Researcher: The target is a BLUF domain-containing protein from an unclassified Paracoccus, possibly just one domain of it.

Target sequence: MECAFLLYKSRTGVQPRSAECSDILASARRRNEELHLSGYLHLEDGQFYQWLEGPEAALNQVAALIEADPRHYDMTYLWRGTQPQRMFGDWHMGFGSADPGTLFDWVVRSGVTVGDVAGFARGLLGFMLAGARQQQG

Starting minibinder: DKDKPSLMEKLFEGGDVDKEDFPLVKALIELFLLRILKWLKKNKDPEYFERGLKMLEKVTRKMAENFPEEKEEVEDFYEEYKEKFKKVFQ

The two are predicted to dock like this:
Amino acid sequence: MECAFLLYKSRTGVQPRSAECSDILASARRRNEELHLSGYLHLEDGQFYQWLEGPEAALNQVAALIEADPRHYDMTYLWRGTQPQRMFGDWHMGFGSADPGTLFDWVVRSGVTVGDVAGFARGLLGFMLAGARQQQG
Amino acid sequence: DKDKPSLMEKLFEGGDVDKEDFPLVKALIELFLLRILKWLKKNKDPEYFERGLKMLEKVTRKMAENFPEEKEEVEDFYEEYKEKFKKVFQ
Repeated sequence: MECAFLLYKSRTGVQPRSAECSDILASARRRNEELHLSGYLHLEDGQFYQWLEGPEAALNQVAALIEADPRHYDMTYLWRGTQPQRMFGDWHMGFGSADPGTLFDWVVRSGVTVGDVAGFARGLLGFMLAGARQQQG
Repeated sequence: DKDKPSLMEKLFEGGDVDKEDFPLVKALIELFLLRILKWLKKNKDPEYFERGLKMLEKVTRKMAENFPEEKEEVEDFYEEYKEKFKKVFQ
């Protein structure tokens, strides 16, 4: 059973501990539950990074809503495709921000270069998965 | 050891690029540029500012060389960050 996914980044003025951020998370979790989507949202240095996965039609529908959302801009898809199974299971939307485990520090430690940007995309997913596991305490 | 401009320059060492990878390359470079900007805002040293501008020029030149079909977007990206660097010291 294949699962569609997407990974994107965008620019935002939303702050991690703001009411705006809380509203984004609440609506995303509600919608993802209804549409059987799962994923993770990371906010660092004014950039959103998001993984979303699930049924292709639902994913495409939500992607269009995200593209139209005025709370961010310059949305760029980094990776899209299909995979055998979900990576985030029951996480309708996990969330992380820059403190203390930043994506930047993860990338520096991993040694990713321009010659292996597939490694960067996989590393970004791994970073988000590690963040989700830390929240399961 | 944590010289942010030096880490950026290492991003282009030792690899072939696929033309389809431009969004990932740009995202990776932007991640580093934003961190460098944050560091420069804390440490307003003119020497590091000059090194940052030279690094930005070098990195965006390599981006344009590796992604010639994206030249206009790379030029816009360069001008955006050049302005951001200048505003740190204004």

Modeller: The structures and all effects on binding are model predictions, with no assay behind them.

Researcher: What does L28->M/L34->E do to the binder? In its second helix, L28 touches target F120, and L34 lies against target D45 and Q47.

Modeller: It is predicted to weaken binding greatly. M28 also reaches target V112, T113 and V114, and E34 forms a salt bridge with target R11. Placing an acid where leucine met D45 may be costly, though neither mutation is tested alone.

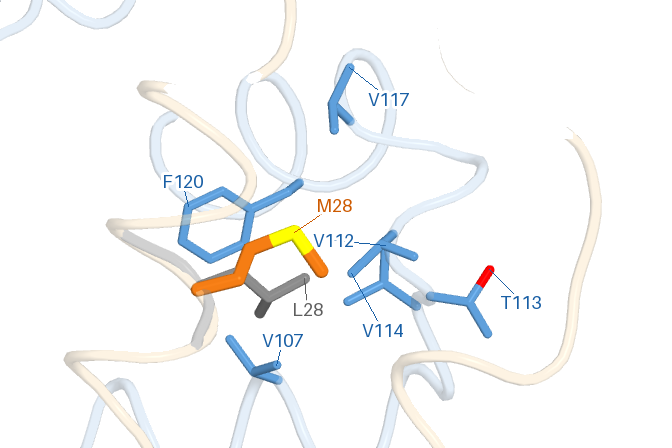
L28->M near target V114 and F120, with the old side chain gray, the new one orange and target residues blue. The close-ups each come from a single predicted structure, whose polar contacts are dashed; the text counts only contacts that most of the models share.

Researcher: Next is L11->Q/F12->M/F32->Y. Binder L11 makes a backbone hydrogen bond with target V114, F12 touches that valine, and F32 covers target F104, V107 and V108.

Modeller: This variant is predicted to be harmless, without displacing the baseline. Y32 keeps the same partners, Q11 trades the hydrogen bond for contact with target T113, and M12 only grazes V114. Binder L28 and I29 now meet V114, perhaps compensating.

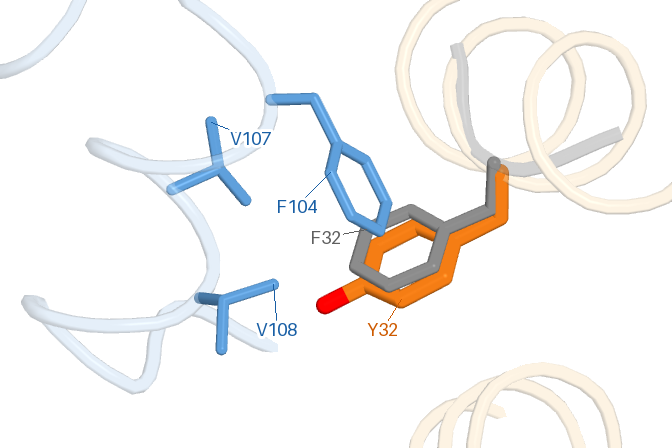
F32->Y beside target F104, V107 and V108.

Researcher: And L11->V/L31->M? Binder L11 has that backbone bond, while L31 sits against target L103, F104 and V107.

Modeller: Predicted binding is essentially unchanged, so the baseline stays. V11 keeps the bond, and M31 adds target Y49 and F120 to leucine's partners. Flexible, hydrophobic methionine seems to fit without offering an advantage.

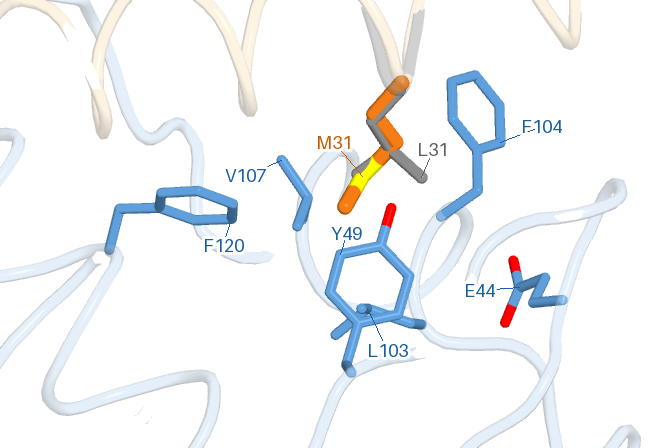
L31->M among target Y49, L103, F104, V107 and F120.

Researcher: What about D16->G/R35->Q? Binder loop residue D16 brushes target G115, and R35 forms salt bridges with target E44 and D45 while touching F104.

Modeller: The pair is predicted to be harmful. G16 has no lasting contact, Q35 keeps only F104, and binder K38 also loses its bridge to D45. Weaker charge pairing with this acidic patch is a likely cause.

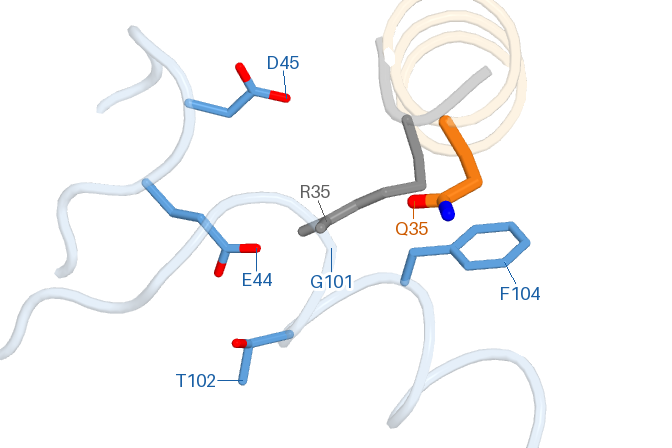
R35->Q near target E44, D45 and F104.

Researcher: Then K4->E/D21->F/E80->R. Binder K4 grazes target F104, D21 touches target V117, and E80, in the fourth helix, pairs with target R11.

Modeller: These are predicted to weaken binding. E4 rests on F104 and F21 on V117, but R80 puts a positive charge beside R11. Binder E30 loses its bridge to R11 too, as does R35 to target E44, so disrupted electrostatics probably contributes.

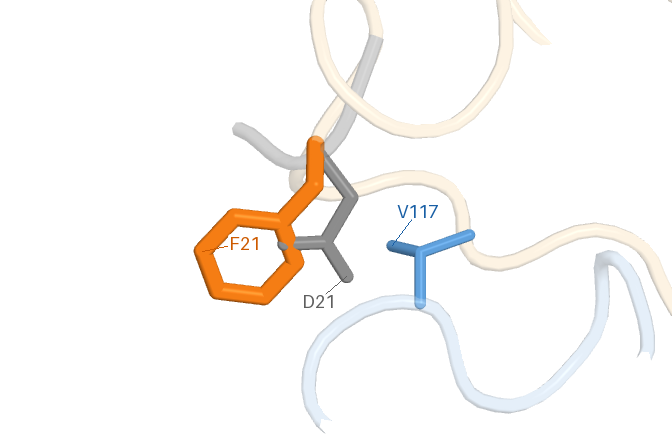
D21->F beside target V117.

Researcher: How does F12->L/F32->I/R35->Y fare? Binder F12 touches target V114, F32 covers target F104, V107 and V108, and R35 bridges to target E44 and D45.

Modeller: A large loss of binding is predicted. L12 disengages, I32 swaps its partners for V114, and Y35 lies on F104 and V108 without salt bridges. Losing both the ring at 32 and the charge at 35 could explain it.

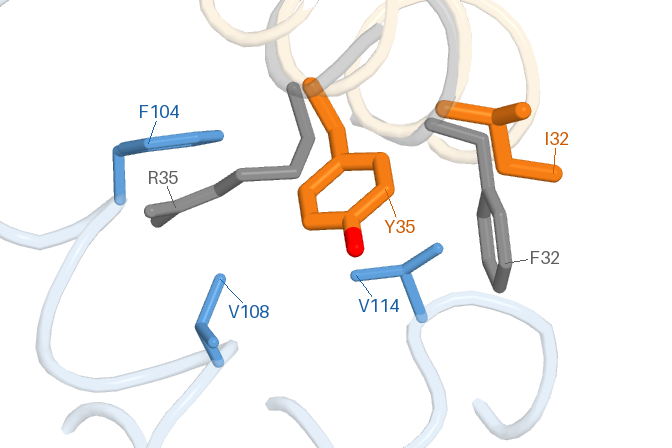
R35->Y and F32->I near target F104, V108 and V114, with the old binder laid onto the new pose.

Researcher: Consider L24->M/L28->F/L31->V. Binder L24 nestles among target L78, V117, F120 and A121, L28 touches F120, and L31 meets target L103, F104 and V107.

Modeller: The combination is predicted to be very harmful. M24 keeps its partners and F28 adds target V107, V112 and V114, while the shorter V31 loses V107. Redistributing bulk along the helix may spoil the fit despite the added contacts.

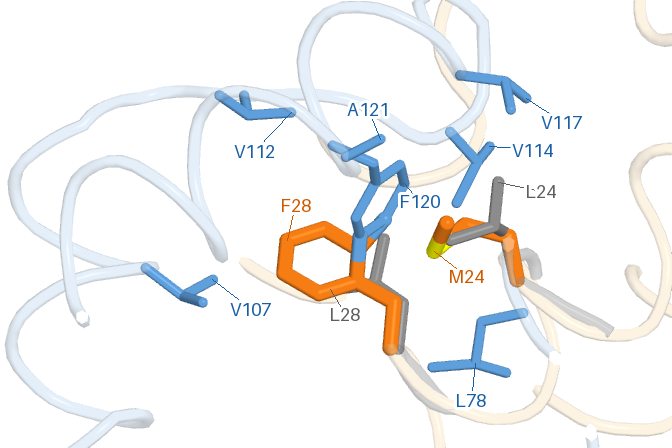
L24->M and L28->F amid target L78, V107, V114, V117 and F120.

Researcher: And V25->I/L34->V/K38->N? Binder V25 touches target V114, L34 meets target D45 and Q47, and K38 pairs with D45.

Modeller: Binding is predicted to weaken. I25 adds target V117, but V34 loses Q47 and N38 hardly reaches D45. Shorter side chains and a missing charge plausibly loosen this end of the helix.

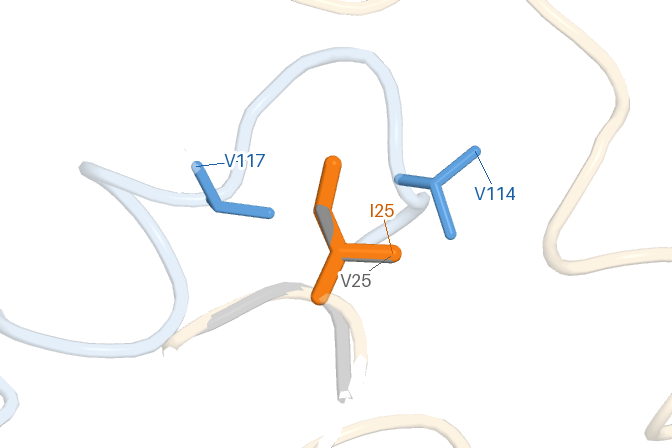
V25->I beside target V114 and V117.

Researcher: What happens with A27->Y/L31->F/R35->M? Binder A27 sits against target K9 and L78, L31 against target L103, F104 and V107, and R35 pairs with target E44 and D45.

Modeller: This is predicted to be severely harmful. The binder has no reliable placement, so contacts cannot explain it. The rings might crowd the interface, and methionine cannot form salt bridges.

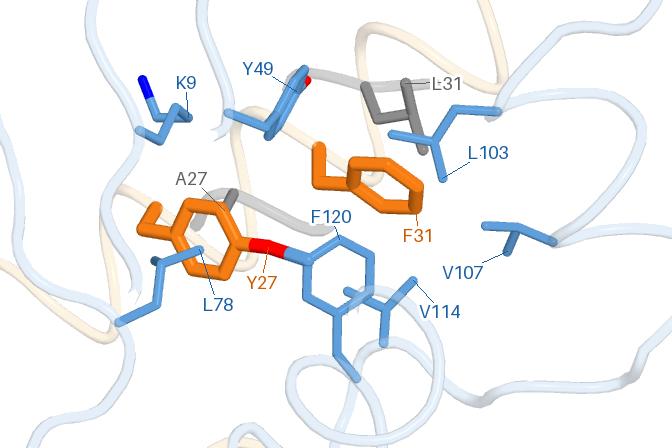
L31->F and A27->Y near target K9, Y49, L78, L103 and F120.

Researcher: Next comes K4->R/L11->V/F12->Y. Binder K4 skims target F104, while L11's backbone and F12 both engage target V114.

Modeller: This is predicted to strengthen binding and becomes the baseline. R4 still skims F104, V11 keeps the backbone bond and touches target T113, and Y12 stays on V114. Binder L28 gains T113 and V114, suggesting a snugger fit against that loop, though no single mutation can be credited.

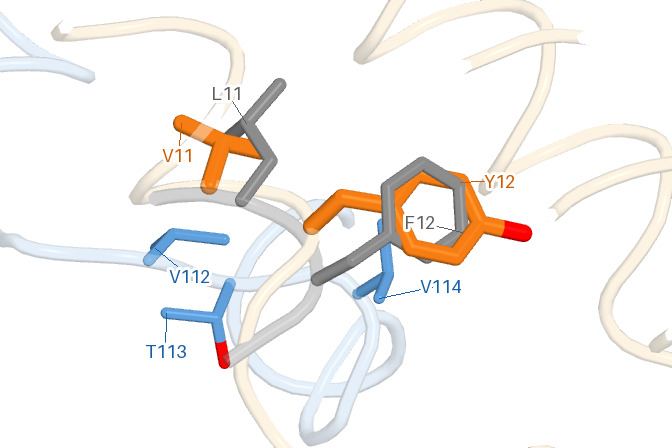
L11->V and F12->Y beside target V112, T113 and V114.

Researcher: From there, what about L24->M/K38->Q? Binder L24 contacts target L78, V117, F120 and A121, and K38 bridges to target D45.

Modeller: Harm is predicted. M24 loses F120, and Q38 offers D45 a hydrogen bond in place of the salt bridge. Either could matter, and the result echoes the earlier removal of this lysine.

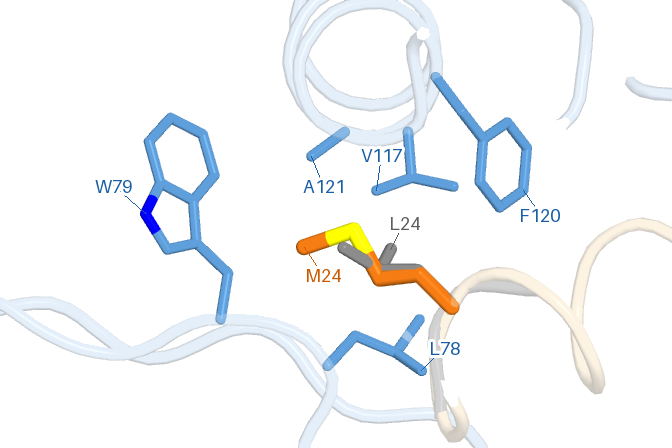
L24->M among target L78, V117, F120 and A121.

Researcher: And D1->S/R4->P? Binder D1 has no stable target contact, and R4 only brushes target F104.

Modeller: They are predicted to be helpful, and both join the baseline. Neither new residue holds the target, but binder L7 now meets F104, and binder K84 no longer sits near the like charge of target R11. The effect looks indirect, perhaps because proline suits the start of the first helix.

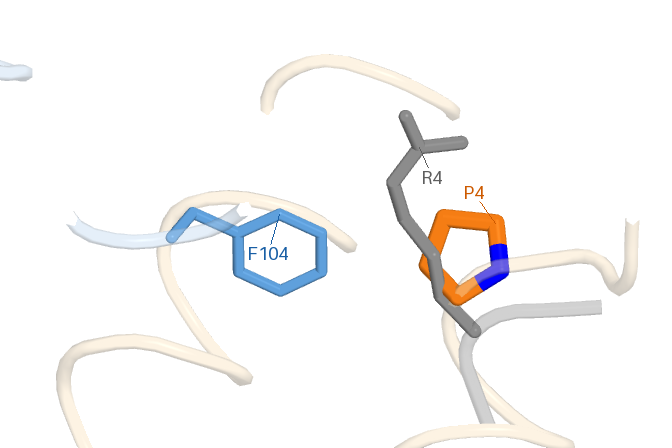
R4->P near target F104.

Researcher: How about K2->I/L31->M/L34->A? Binder K2 has no regular partner, L31 touches target L103, F104 and V107, and L34 meets target D45 and Q47.

Modeller: Predicted binding weakens sharply, and no trustworthy arrangement remains to inspect. M31 is tolerated in an earlier variant, so suspicion falls more on trimming L34, on I2, or on the combination.

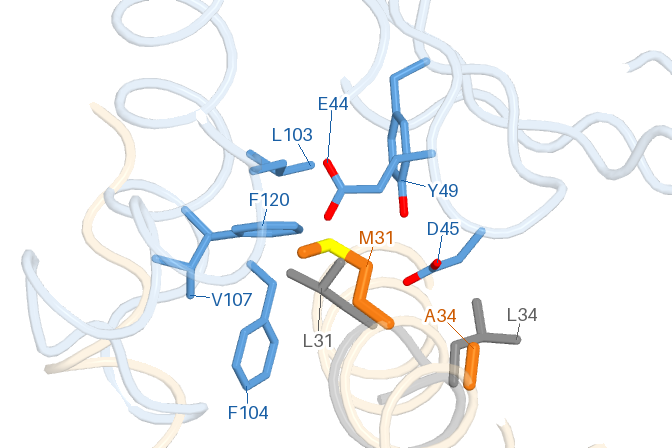
L31->M and L34->A near target D45, L103, F104 and V107, with the variant laid onto the earlier design's pose.

Researcher: Take V11->K/D21->E/E80->S. Binder V11 has the backbone bond to target V114, D21 touches target V117, and E80 pairs with target R11.

Modeller: The variant is predicted to be highly harmful. E21 keeps V117, but K11 and S80 disengage, and binder L7 leaves target F104 and V108. An earlier variant tolerates losing the backbone bond, so the wider release of the first helix and the lost salt bridge seem likelier causes.

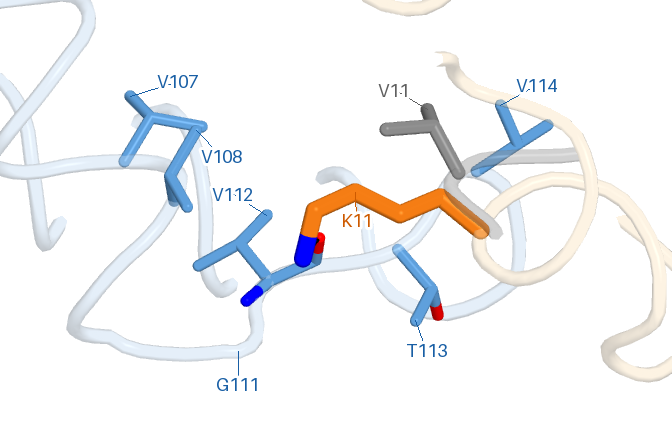
V11->K near target V108, T113 and V114.

Researcher: What does L7->F/V25->L do? Binder L7 rests on target F104 and V108, and V25 on target V114.

Modeller: It is predicted to weaken binding. F7 moves to target M87, and L25 adds target V117, while binder L24 loses target F120. The larger side chains may shift the binder out of its close fit.

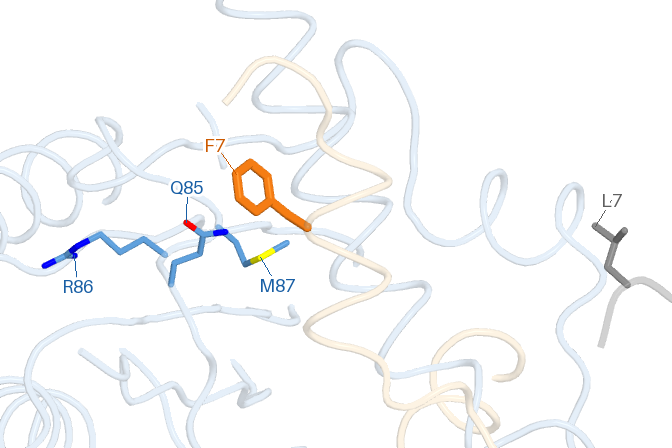
L7->F near target Q85, R86 and M87, with the old binder laid onto the new pose.

Researcher: And L24->Y/L28->F? Binder L24 contacts target L78, V117, F120 and A121, and L28 contacts target T113, V114 and F120.

Modeller: These are predicted to weaken binding substantially. Y24 hydrogen-bonds to L78's backbone but loses F120 and A121, while F28 adds target V112. Binder F32 loses target V107, and R35 its bridge to target E44, as though the rings push the helix out of position.

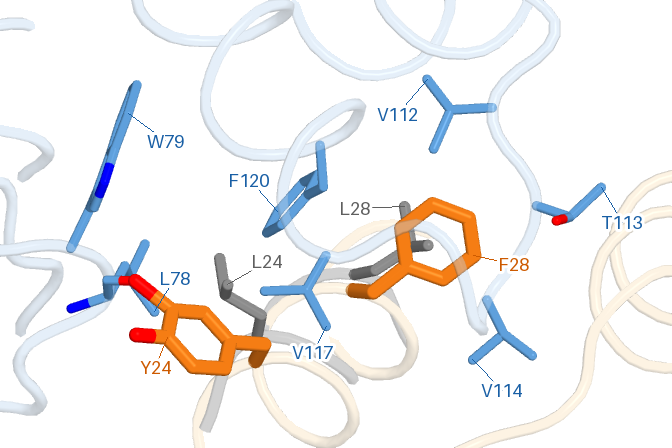
L28->F and L24->Y among target L78, V112, V114, V117 and F120.

Researcher: Which design comes out best?

Modeller: The last baseline, which carries D1->S/K4->P/L11->V/F12->Y relative to the start. It has a confidently modelled interface and stronger predicted binding.

Final sequence: SKDPPSLMEKVYEGGDVDKEDFPLVKALIELFLLRILKWLKKNKDPEYFERGLKMLEKVTRKMAENFPEEKEEVEDFYEEYKEKFKKVFQ

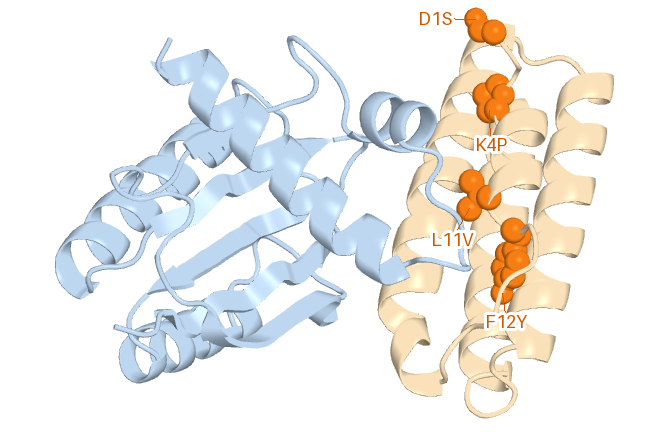
The final complex, with the target pale blue, the binder pale orange and side chains that differ from the start as orange spheres.

Researcher: What does this target want from a binder?

Modeller: The predictions favor a hydrophobic face on the binder's second helix, fitted against target L78, L103, F104, V107, V114, V117 and F120. That means leucines at 24 and 28, valine at 25, leucine or methionine at 31 and an aromatic ring at 32, with a small alanine at 27.

Around that face, they favor binder E30 opposite target K9 and R11, E80 opposite R11, and R35 and K38 opposite the E44 and D45 patch, with L34 alongside. Binder L7 covers target F104 and V108, while V11 and Y12 hold target V114.

They disfavor variants that remove those charges, replace L34 or put rings at 24, 27, 28 or 31. Extra contacts alone do not bring better predicted binding, and because the mutations come in groups, each position's preference remains an inference.